The target was bacterial endonuclease MutS2.

Target sequence: MSKEEIYDLPIDGTLDLHAFHPSCVRELLDDYLKICLENGILDLQIVHGKGTGALRRLVHSRLERSPFVIGFRLADESGGGWGATLVRLRDQSA

Starting binder: MLQISKKRFEEILERILNAKDEEERLEAFADVVKDMRKSGSSREEYIAYALAWMAIEKYVEELQ

Folding the sequences together gives this model.
């Protein structure tokens, strides 16, 4: 029996939201944060892209309300042009 | 580590390759997610699907 019927997908803290329909983003982000916590990944990079800023505002709104998030900031080296947000999660292993 | 079946991985690839444009690709993703939520898929299954979609889209983009 072959086991090549299953592929492993690493959880590295990076999620590129521009690959997904905007209607899916809220739930996807919430679930990804939880999966990262369960796997001990506390430093995340959430790529939301440039565009009109709608995805960025949605992401930031969810992060502000999340009990798992210590803080977040834009990943841009100059502050605001890169299209990603860096997130630090609260360690809950205690 | 999350897991996805080879069959589902190939289905994602086919959907991405058959999409006429970005709008169709994004809608195809949303349609699958909607079906997964309706069928009671776990959080792990949902995120595995999303991660696979992201990886395959990047792979296909690099080929073009």
């Amino acid at each position: 029996m072959s086991k090549e019927e299953i592929y492993d997908l690493p959880i590295d803290g990076t999620l590129d939201l521009h690959a997904f329909h905007p209607s899916c983003v809220r739930e996807l982000l919430d679930d990804y944060l939880k999966i990262c916590l369960e796997n001990g990944i506390l430093d995340l990079q959430i790529v939301h892209g440039k565009g009109t800023g709608a995805l960025r505002r949605l992401v930031h709104s969810r992060l502000e309300r999340s009990p798992f998030v210590i803080g977040f900031r834009l990943a841009d080296e100059s502050g605001g042009g890169w299209g990603a947000t860096l997130v630090r999660l609260r360690d809950q292993s205690a | 580590m999350l897991q996805i079946s080879k069959k589902r991985f190939e289905e994602i690839l086919e959907r991405i390759l058959n999409a006429k444009d970005e709008e169709e690709r994004l809608e195809a993703f949303a349609d699958v997610v909607k079906d997964m939520r309706k069928s009671g898929s776990s959080r792990e299954e949902y995120i595995a699907y999303a991660l696979a979609w992201m990886a395959i889209e990047k792979y296909v983009e690099e080929l073009q």

Every structure and binding effect described here was predicted by computation, not measured.

## Variant 1

With Phe29→Gly/Tyr46→Phe, binding was predicted to be comparable to the starting design, which remained the reference. In helix 2, Gly29 gave up the ring's contacts with target Phe20 and Cys24. In helix 3, Phe46 still lay against target Leu28 and Asp31 and added Glu27, but lacked the hydroxyl to hydrogen-bond to the Cys24 backbone. The lost interactions appeared dispensable or compensated.

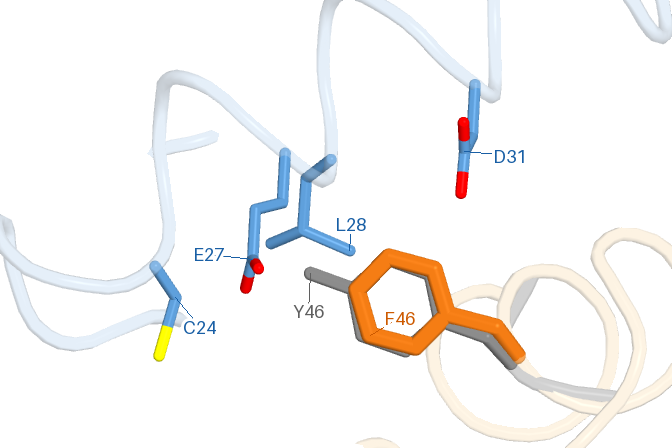
Tyr46→Phe (old side chain gray, new orange) with target Cys24, Glu27, Leu28 and Asp31 (blue). Here and below, any dashes link polar atoms that lie close in one sampled model; the description keeps to bonds found in a majority of the models.

## Variant 2

Predicted affinity for the Ile4→Trp/Phe29→Trp variant went down. Trp4 preserved the binder strand's backbone bond to target Tyr7 and its contact with Leu9, and Trp29 still met target Phe20 and Cys24. However, binder Phe9, Tyr46 and Ala50 lost interactions with target Tyr7, Cys24 and Leu28, respectively, suggesting that the bulky indoles displaced their neighbors.

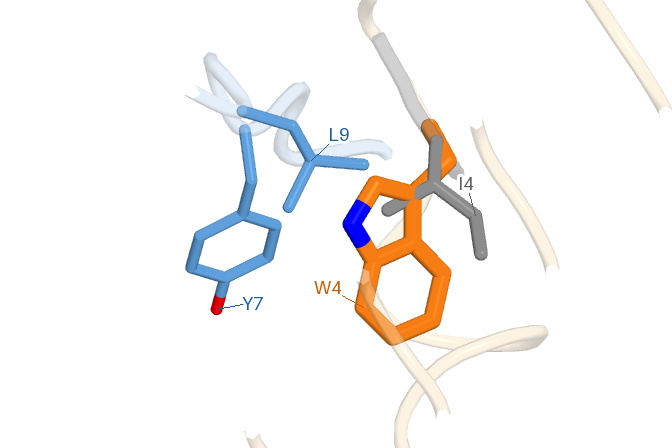
Ile4→Trp with target Tyr7 and Leu9.

## Variant 3

Carrying Leu2→Trp/Met54→Trp, the binder was predicted to bind far worse than the reference. Leu2 had paired with the backbone of target Leu9 and touched Ile11, while Met54 in helix 3 had rested on target Leu15, Asp16 and Phe20. The variant could not be placed reliably, so crowding by either ring remained a conjecture.

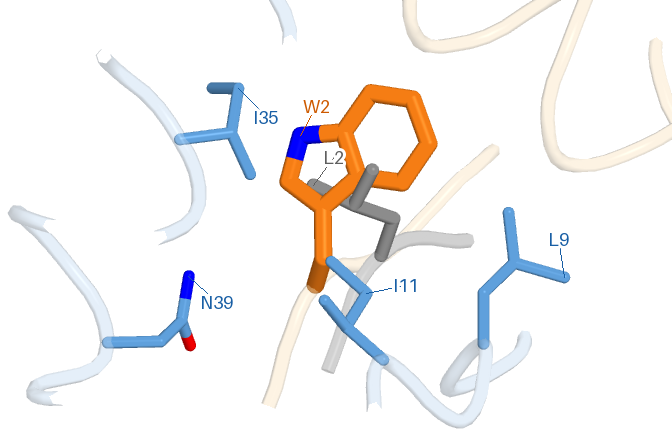
Leu2→Trp with target Leu9, Ile11, Ile35 and Asn39.

## Variant 4

With Arg37→His/Leu51→Arg, binding was expected to be far poorer. Arg37 in helix 2 had formed salt bridges with target Glu27 and Asp31, which a shorter, mostly neutral histidine would struggle to replace. Leu51 in helix 3 had grazed target Leu9, Pro10, Leu15 and Tyr32, a largely nonpolar patch probably unsuited to a charge. No dependable complex emerged to check either idea.

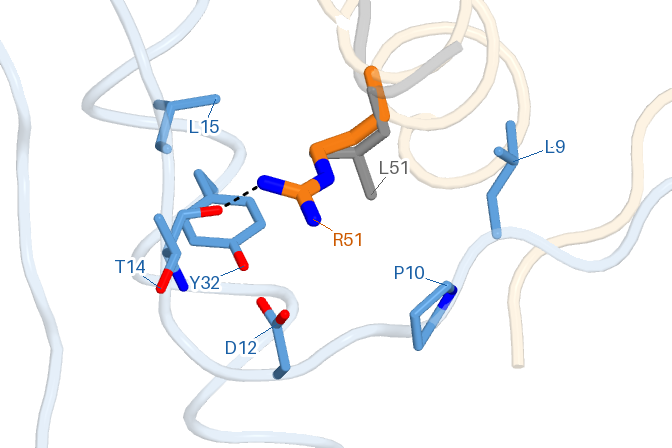
Leu51→Arg with target Leu9, Pro10, Leu15 and Tyr32.

## Variant 5

Predicted affinity for the Asp35→Ala/Tyr46→Leu/Ala55→Met/Lys58→His variant rose sharply. Two previously unengaged helix 3 positions joined the interface: Met55 settled against target Leu9, and His58 hydrogen-bonded to target Asp16. Leu46 lost tyrosine's bond to target Cys24 and only brushed Leu28 and Asp31, while binder position 35 made no lasting contact either way. Binder Phe29 also reached target Leu28, and binder Arg43 formed a salt bridge with target Asp31.

The added nonpolar and polar contacts plausibly helped, although no substitution was tested alone. All four were carried forward in the new reference.

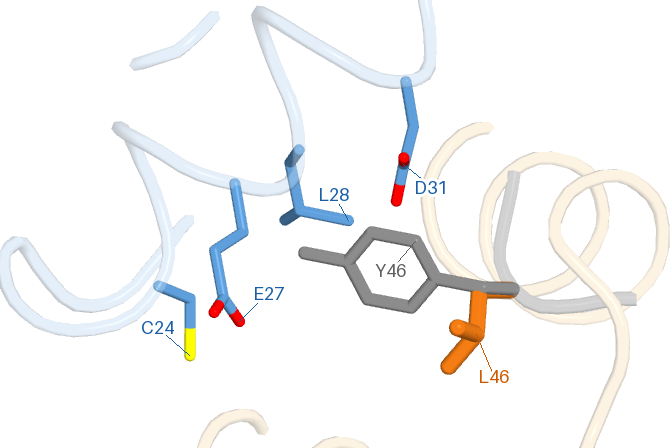
Tyr46→Leu with target Cys24, Glu27, Leu28 and Asp31.

## Variant 6

Carrying Ala30→Arg/Ile47→Leu, the binder was modelled as binding far worse than the reference. In helix 2, Arg30 exchanged alanine's contact with target His21 for a hydrogen bond to the Ala19 backbone. In helix 3, Leu47 reached target Leu15 but left Ile35. Binder Leu26 also lost target Phe20 and His21, and binder Phe29 lost target Cys24, suggesting that helix 2 had shifted.

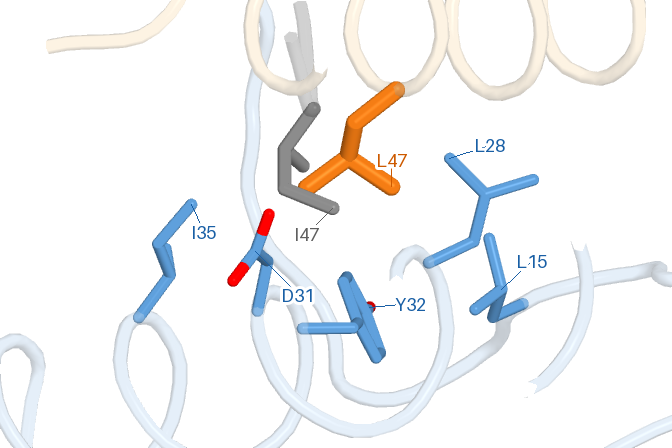
Ile47→Leu with target Leu15, Leu28, Asp31, Tyr32 and Ile35.

## Variant 7

With Ile47→Leu/Ala48→Gly, binding was predicted to be poorer. Leu47 kept target Asp31, Tyr32 and Ile35 but lost Leu28, and Gly48, like alanine, hardly reached target Leu9. Binder Arg37 lost its salt bridge to target Asp31, and binder Arg43 left target Lys34 and Ile35. Either altered branching or a flexible glycine could have unsettled helix 3.

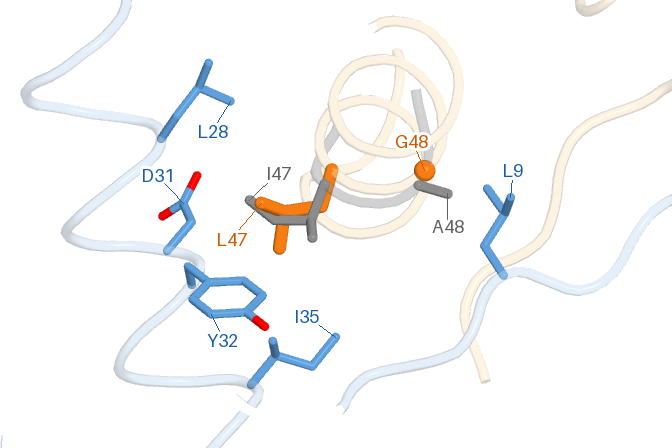
Ile47→Leu/Ala48→Gly with target Leu9, Leu28, Asp31, Tyr32 and Ile35.

## Variant 8

Predicted affinity for the Leu2→Ala/Leu26→Phe/Ile47→Ser/Leu51→Ala variant fell steeply. Three nonpolar side chains shrank, including Leu2 beside target Ile11 and Ile47 against the target helix, while position 26 grew beside target Phe20 and His21. Loss of hydrophobic burial was a reasonable explanation, but the modelled arrangement was too uncertain to show new contacts.

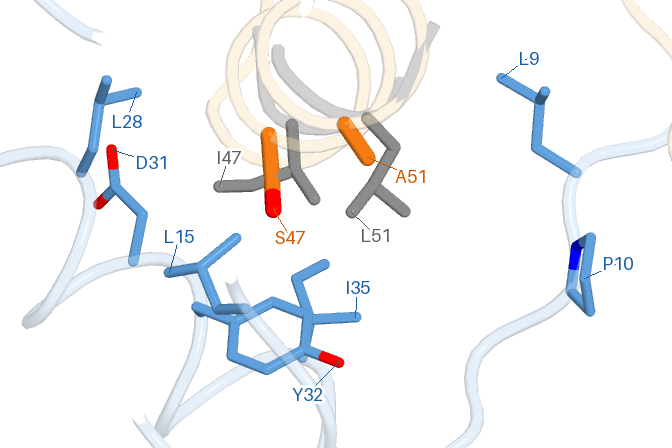
Ile47→Ser/Leu51→Ala, overlaid on the reference pose, with target Leu9, Leu15, Leu28, Tyr32 and Ile35.

## Variant 9

Carrying Ala50→Phe/Met54→Asn, the binder was predicted to bind far more weakly than the reference. In helix 3, Phe50 extended beyond target Phe20 and Leu28 to Leu15, Asp16 and Leu17. Asn54 hydrogen-bonded to the backbone of target Asp16 but surrendered methionine's contacts with Leu15 and Ala19. The ring may have crowded this patch, or the short amide may have covered it poorly.

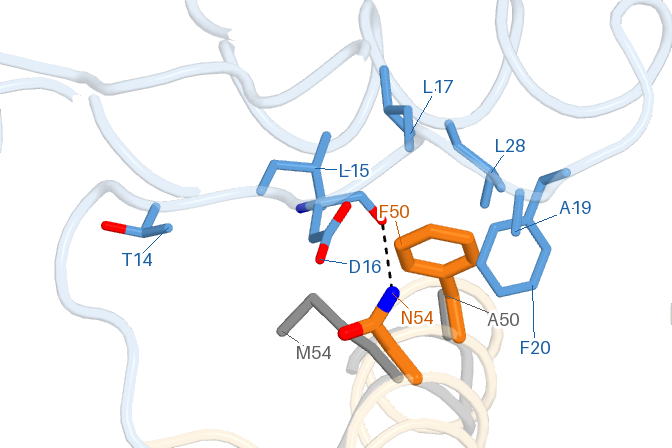
Ala50→Phe/Met54→Asn with target Leu15, Asp16, Leu17, Ala19, Phe20 and Leu28.

## Variant 10

With Leu26→Asn/Glu57→Val, binding was expected to be better. Asn26 in helix 2 kept target His21 and released Phe20, while Val57 in helix 3 touched target Ala19 as glutamate had. The new contacts arose nearby: binder Trp53 met target Phe20 and hydrogen-bonded to the Ala19 backbone, and binder Glu61 hydrogen-bonded to target His18. Together, the substitutions may have let helix 3 sit more snugly. This variant became the reference.

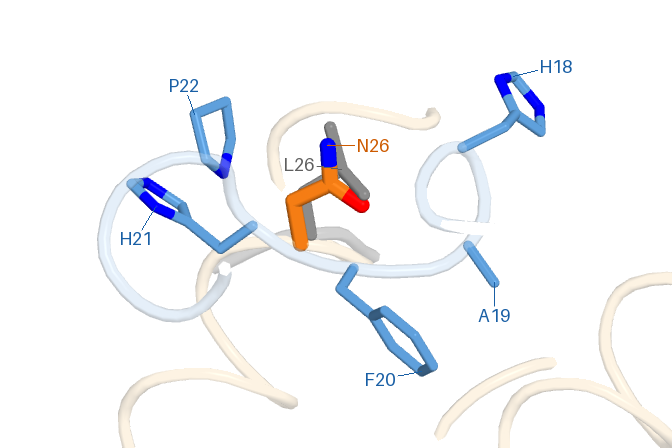
Leu26→Asn with target His18, Ala19, Phe20 and His21.

## Variant 11

Predicted affinity for the Leu2→Pro/Asn26→Ser/Val33→Tyr/Met54→His variant dropped. Pro2 retained the backbone bond to target Leu9, Ser26 added target Phe20, and Tyr33 traded target Cys24 for Glu27, Leu28 and a hydrogen bond to Asp31. His54 bonded to target Asp16 but abandoned Leu15, Ala19 and Phe20. That lost packing, along with the broken salt bridge from binder Arg37 to target Glu27, may have outweighed the additions.

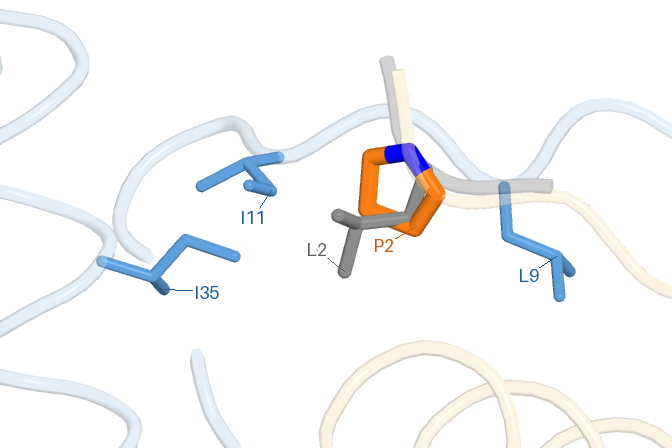
Leu2→Pro with target Leu9, Ile11 and Ile35.

## Variant 12

Carrying Lys6→Arg/Ile47→Leu, the binder was computed to bind worse than the reference. Arg6 in helix 1 held the backbone bond to target Glu5 but not lysine's salt bridge. Leu47 kept isoleucine's partners, yet binder Arg37 again lost its bridge to target Asp31, and binder Arg43 left target Lys34 and Ile35. This echo of variant 7 pointed toward the shared leucine without isolating it.

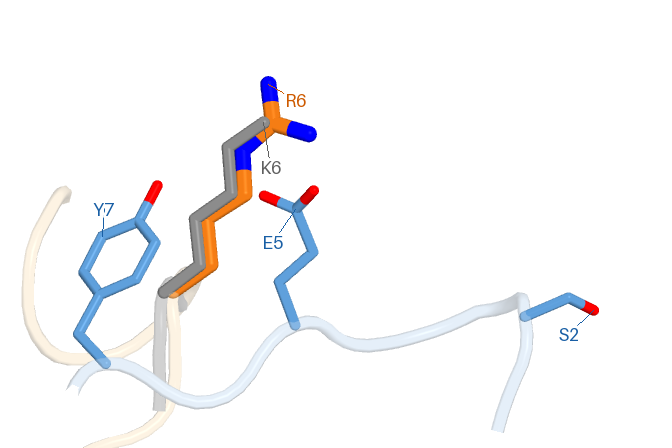
Lys6→Arg with target Ser2, Glu5 and Tyr7.

## Variant 13

With Ala30→Glu/Leu46→Tyr/Leu51→Ile/His58→Asn, binding was predicted to be much poorer. Glu30 left target His21 for Cys24 and a hydrogen bond to Ser23. Tyr46 lay against target Glu27, Leu28 and Asp31, and Ile51 against target Tyr32, where the leucines had made only glancing contacts. Asn58 lost histidine's hydrogen bond to target Asp16, perhaps through shorter reach. The extra packing evidently did not compensate.

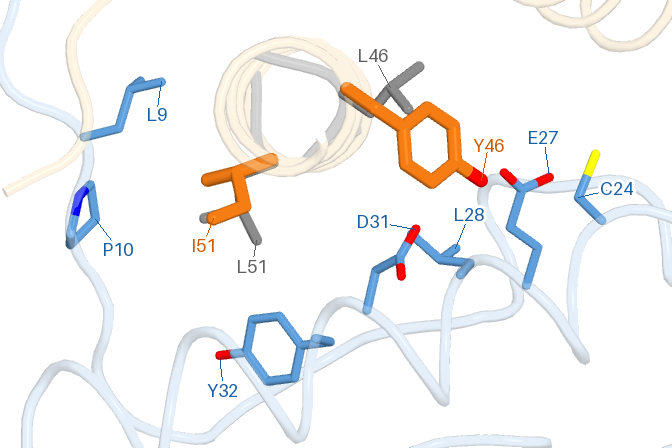
Leu46→Tyr/Leu51→Ile with target Glu27, Leu28, Asp31 and Tyr32.

## Variant 14

Predicted affinity for the Lys6→Arg/Asn26→Met/Glu27→Pro/Val57→Leu variant went down sharply. Arg6 kept the salt bridge to target Glu5 this time, and Met26 spread onto target Ala19 and Phe20. Leu57 scarcely met target Ala19, and binder Trp53 and Glu61 lost their hydrogen bonds to target Ala19 and His18. The larger side chains may have interfered, or Pro27, which lost a faint contact with target His21, may have distorted helix 2.

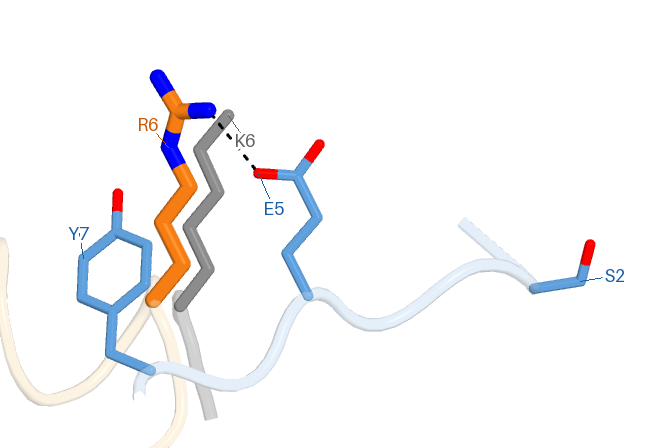
Lys6→Arg with target Ser2, Glu5 and Tyr7.

## Variant 15

Carrying Asn26→Leu/Ala30→Arg, the binder was expected to bind much like the reference, which was retained. Leu26 regained target Phe20 as binder Trp53 lost it, and Arg30 added a hydrogen bond to target His21 and contact with Cys24. These changes seemed to balance, suggesting that Asn26 was not essential and that Arg30 could be tolerated.

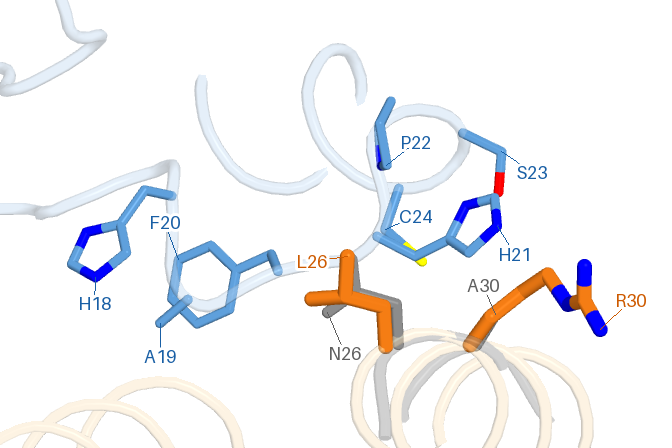
Asn26→Leu/Ala30→Arg with target Phe20, His21 and Cys24.

## Variant 16

With Phe9→Val/Glu22→Asp/Arg37→Lys/Ile47→Tyr, binding was predicted to be far poorer. Val9 still touched target Tyr7, while Asp22 lost a marginal contact with target His18. Lys37 bridged only to target Glu27, and Tyr47 met only target Tyr32 and Ile35, so both had let go of Asp31. Binder Arg43 and Glu44 also left target Ile35, possibly because the large tyrosine pushed the helices apart.

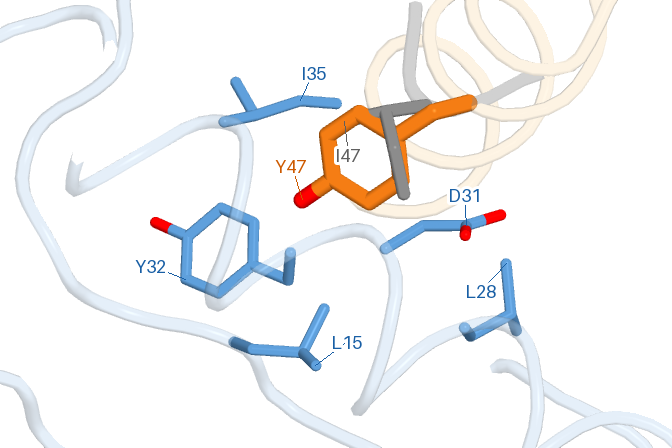
Ile47→Tyr with target Leu28, Asp31, Tyr32 and Ile35.

## Best design

Variant 10 was the best overall, with a confidently modelled interface and far better predicted binding than the start. It carried Leu26→Asn/Asp35→Ala/Tyr46→Leu/Ala55→Met/Glu57→Val/Lys58→His.

Final binder: MLQISKKRFEEILERILNAKDEEERNEAFADVVKAMRKSGSSREELIAYALAWMMIVHYVEELQ

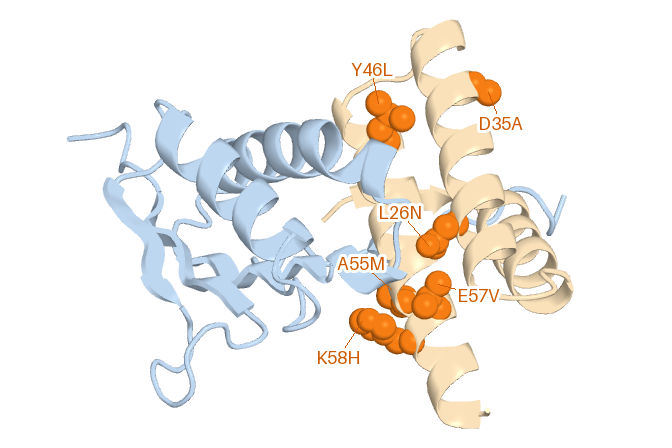
The final complex, with the target pale blue, the binder pale orange and the substituted side chains as orange spheres.

## What the predictions favored

The predictions favored a binder whose Leu2, Ile4 and Lys6 paired through their backbones with target Leu9, Tyr7 and Glu5, with aliphatic side chains at binder positions 2 and 4. Against the target helix, they favored β-branched Ile47 on target Asp31, Tyr32 and Ile35, flanked by long, positive side chains: Arg37 for target Glu27 and Asp31, and Arg43 for target Glu38.

Along binder helix 3, the preferred combination placed small Ala50 and flexible, nonpolar Met54 against target Phe20, with Val57 on target Ala19. Binder Trp53, His58 and Glu61 supplied hydrogen bonds to target Ala19, Asp16 and His18, respectively. Binder positions 26, 29, 30 and 46 tolerated some variation.

The predictions disfavored variants that put tryptophan in the strand or replaced binder Arg37, Ile47, Leu51 or Met54, even when new contacts appeared. Because substitutions always came in groups, these preferences for individual positions remained inferences.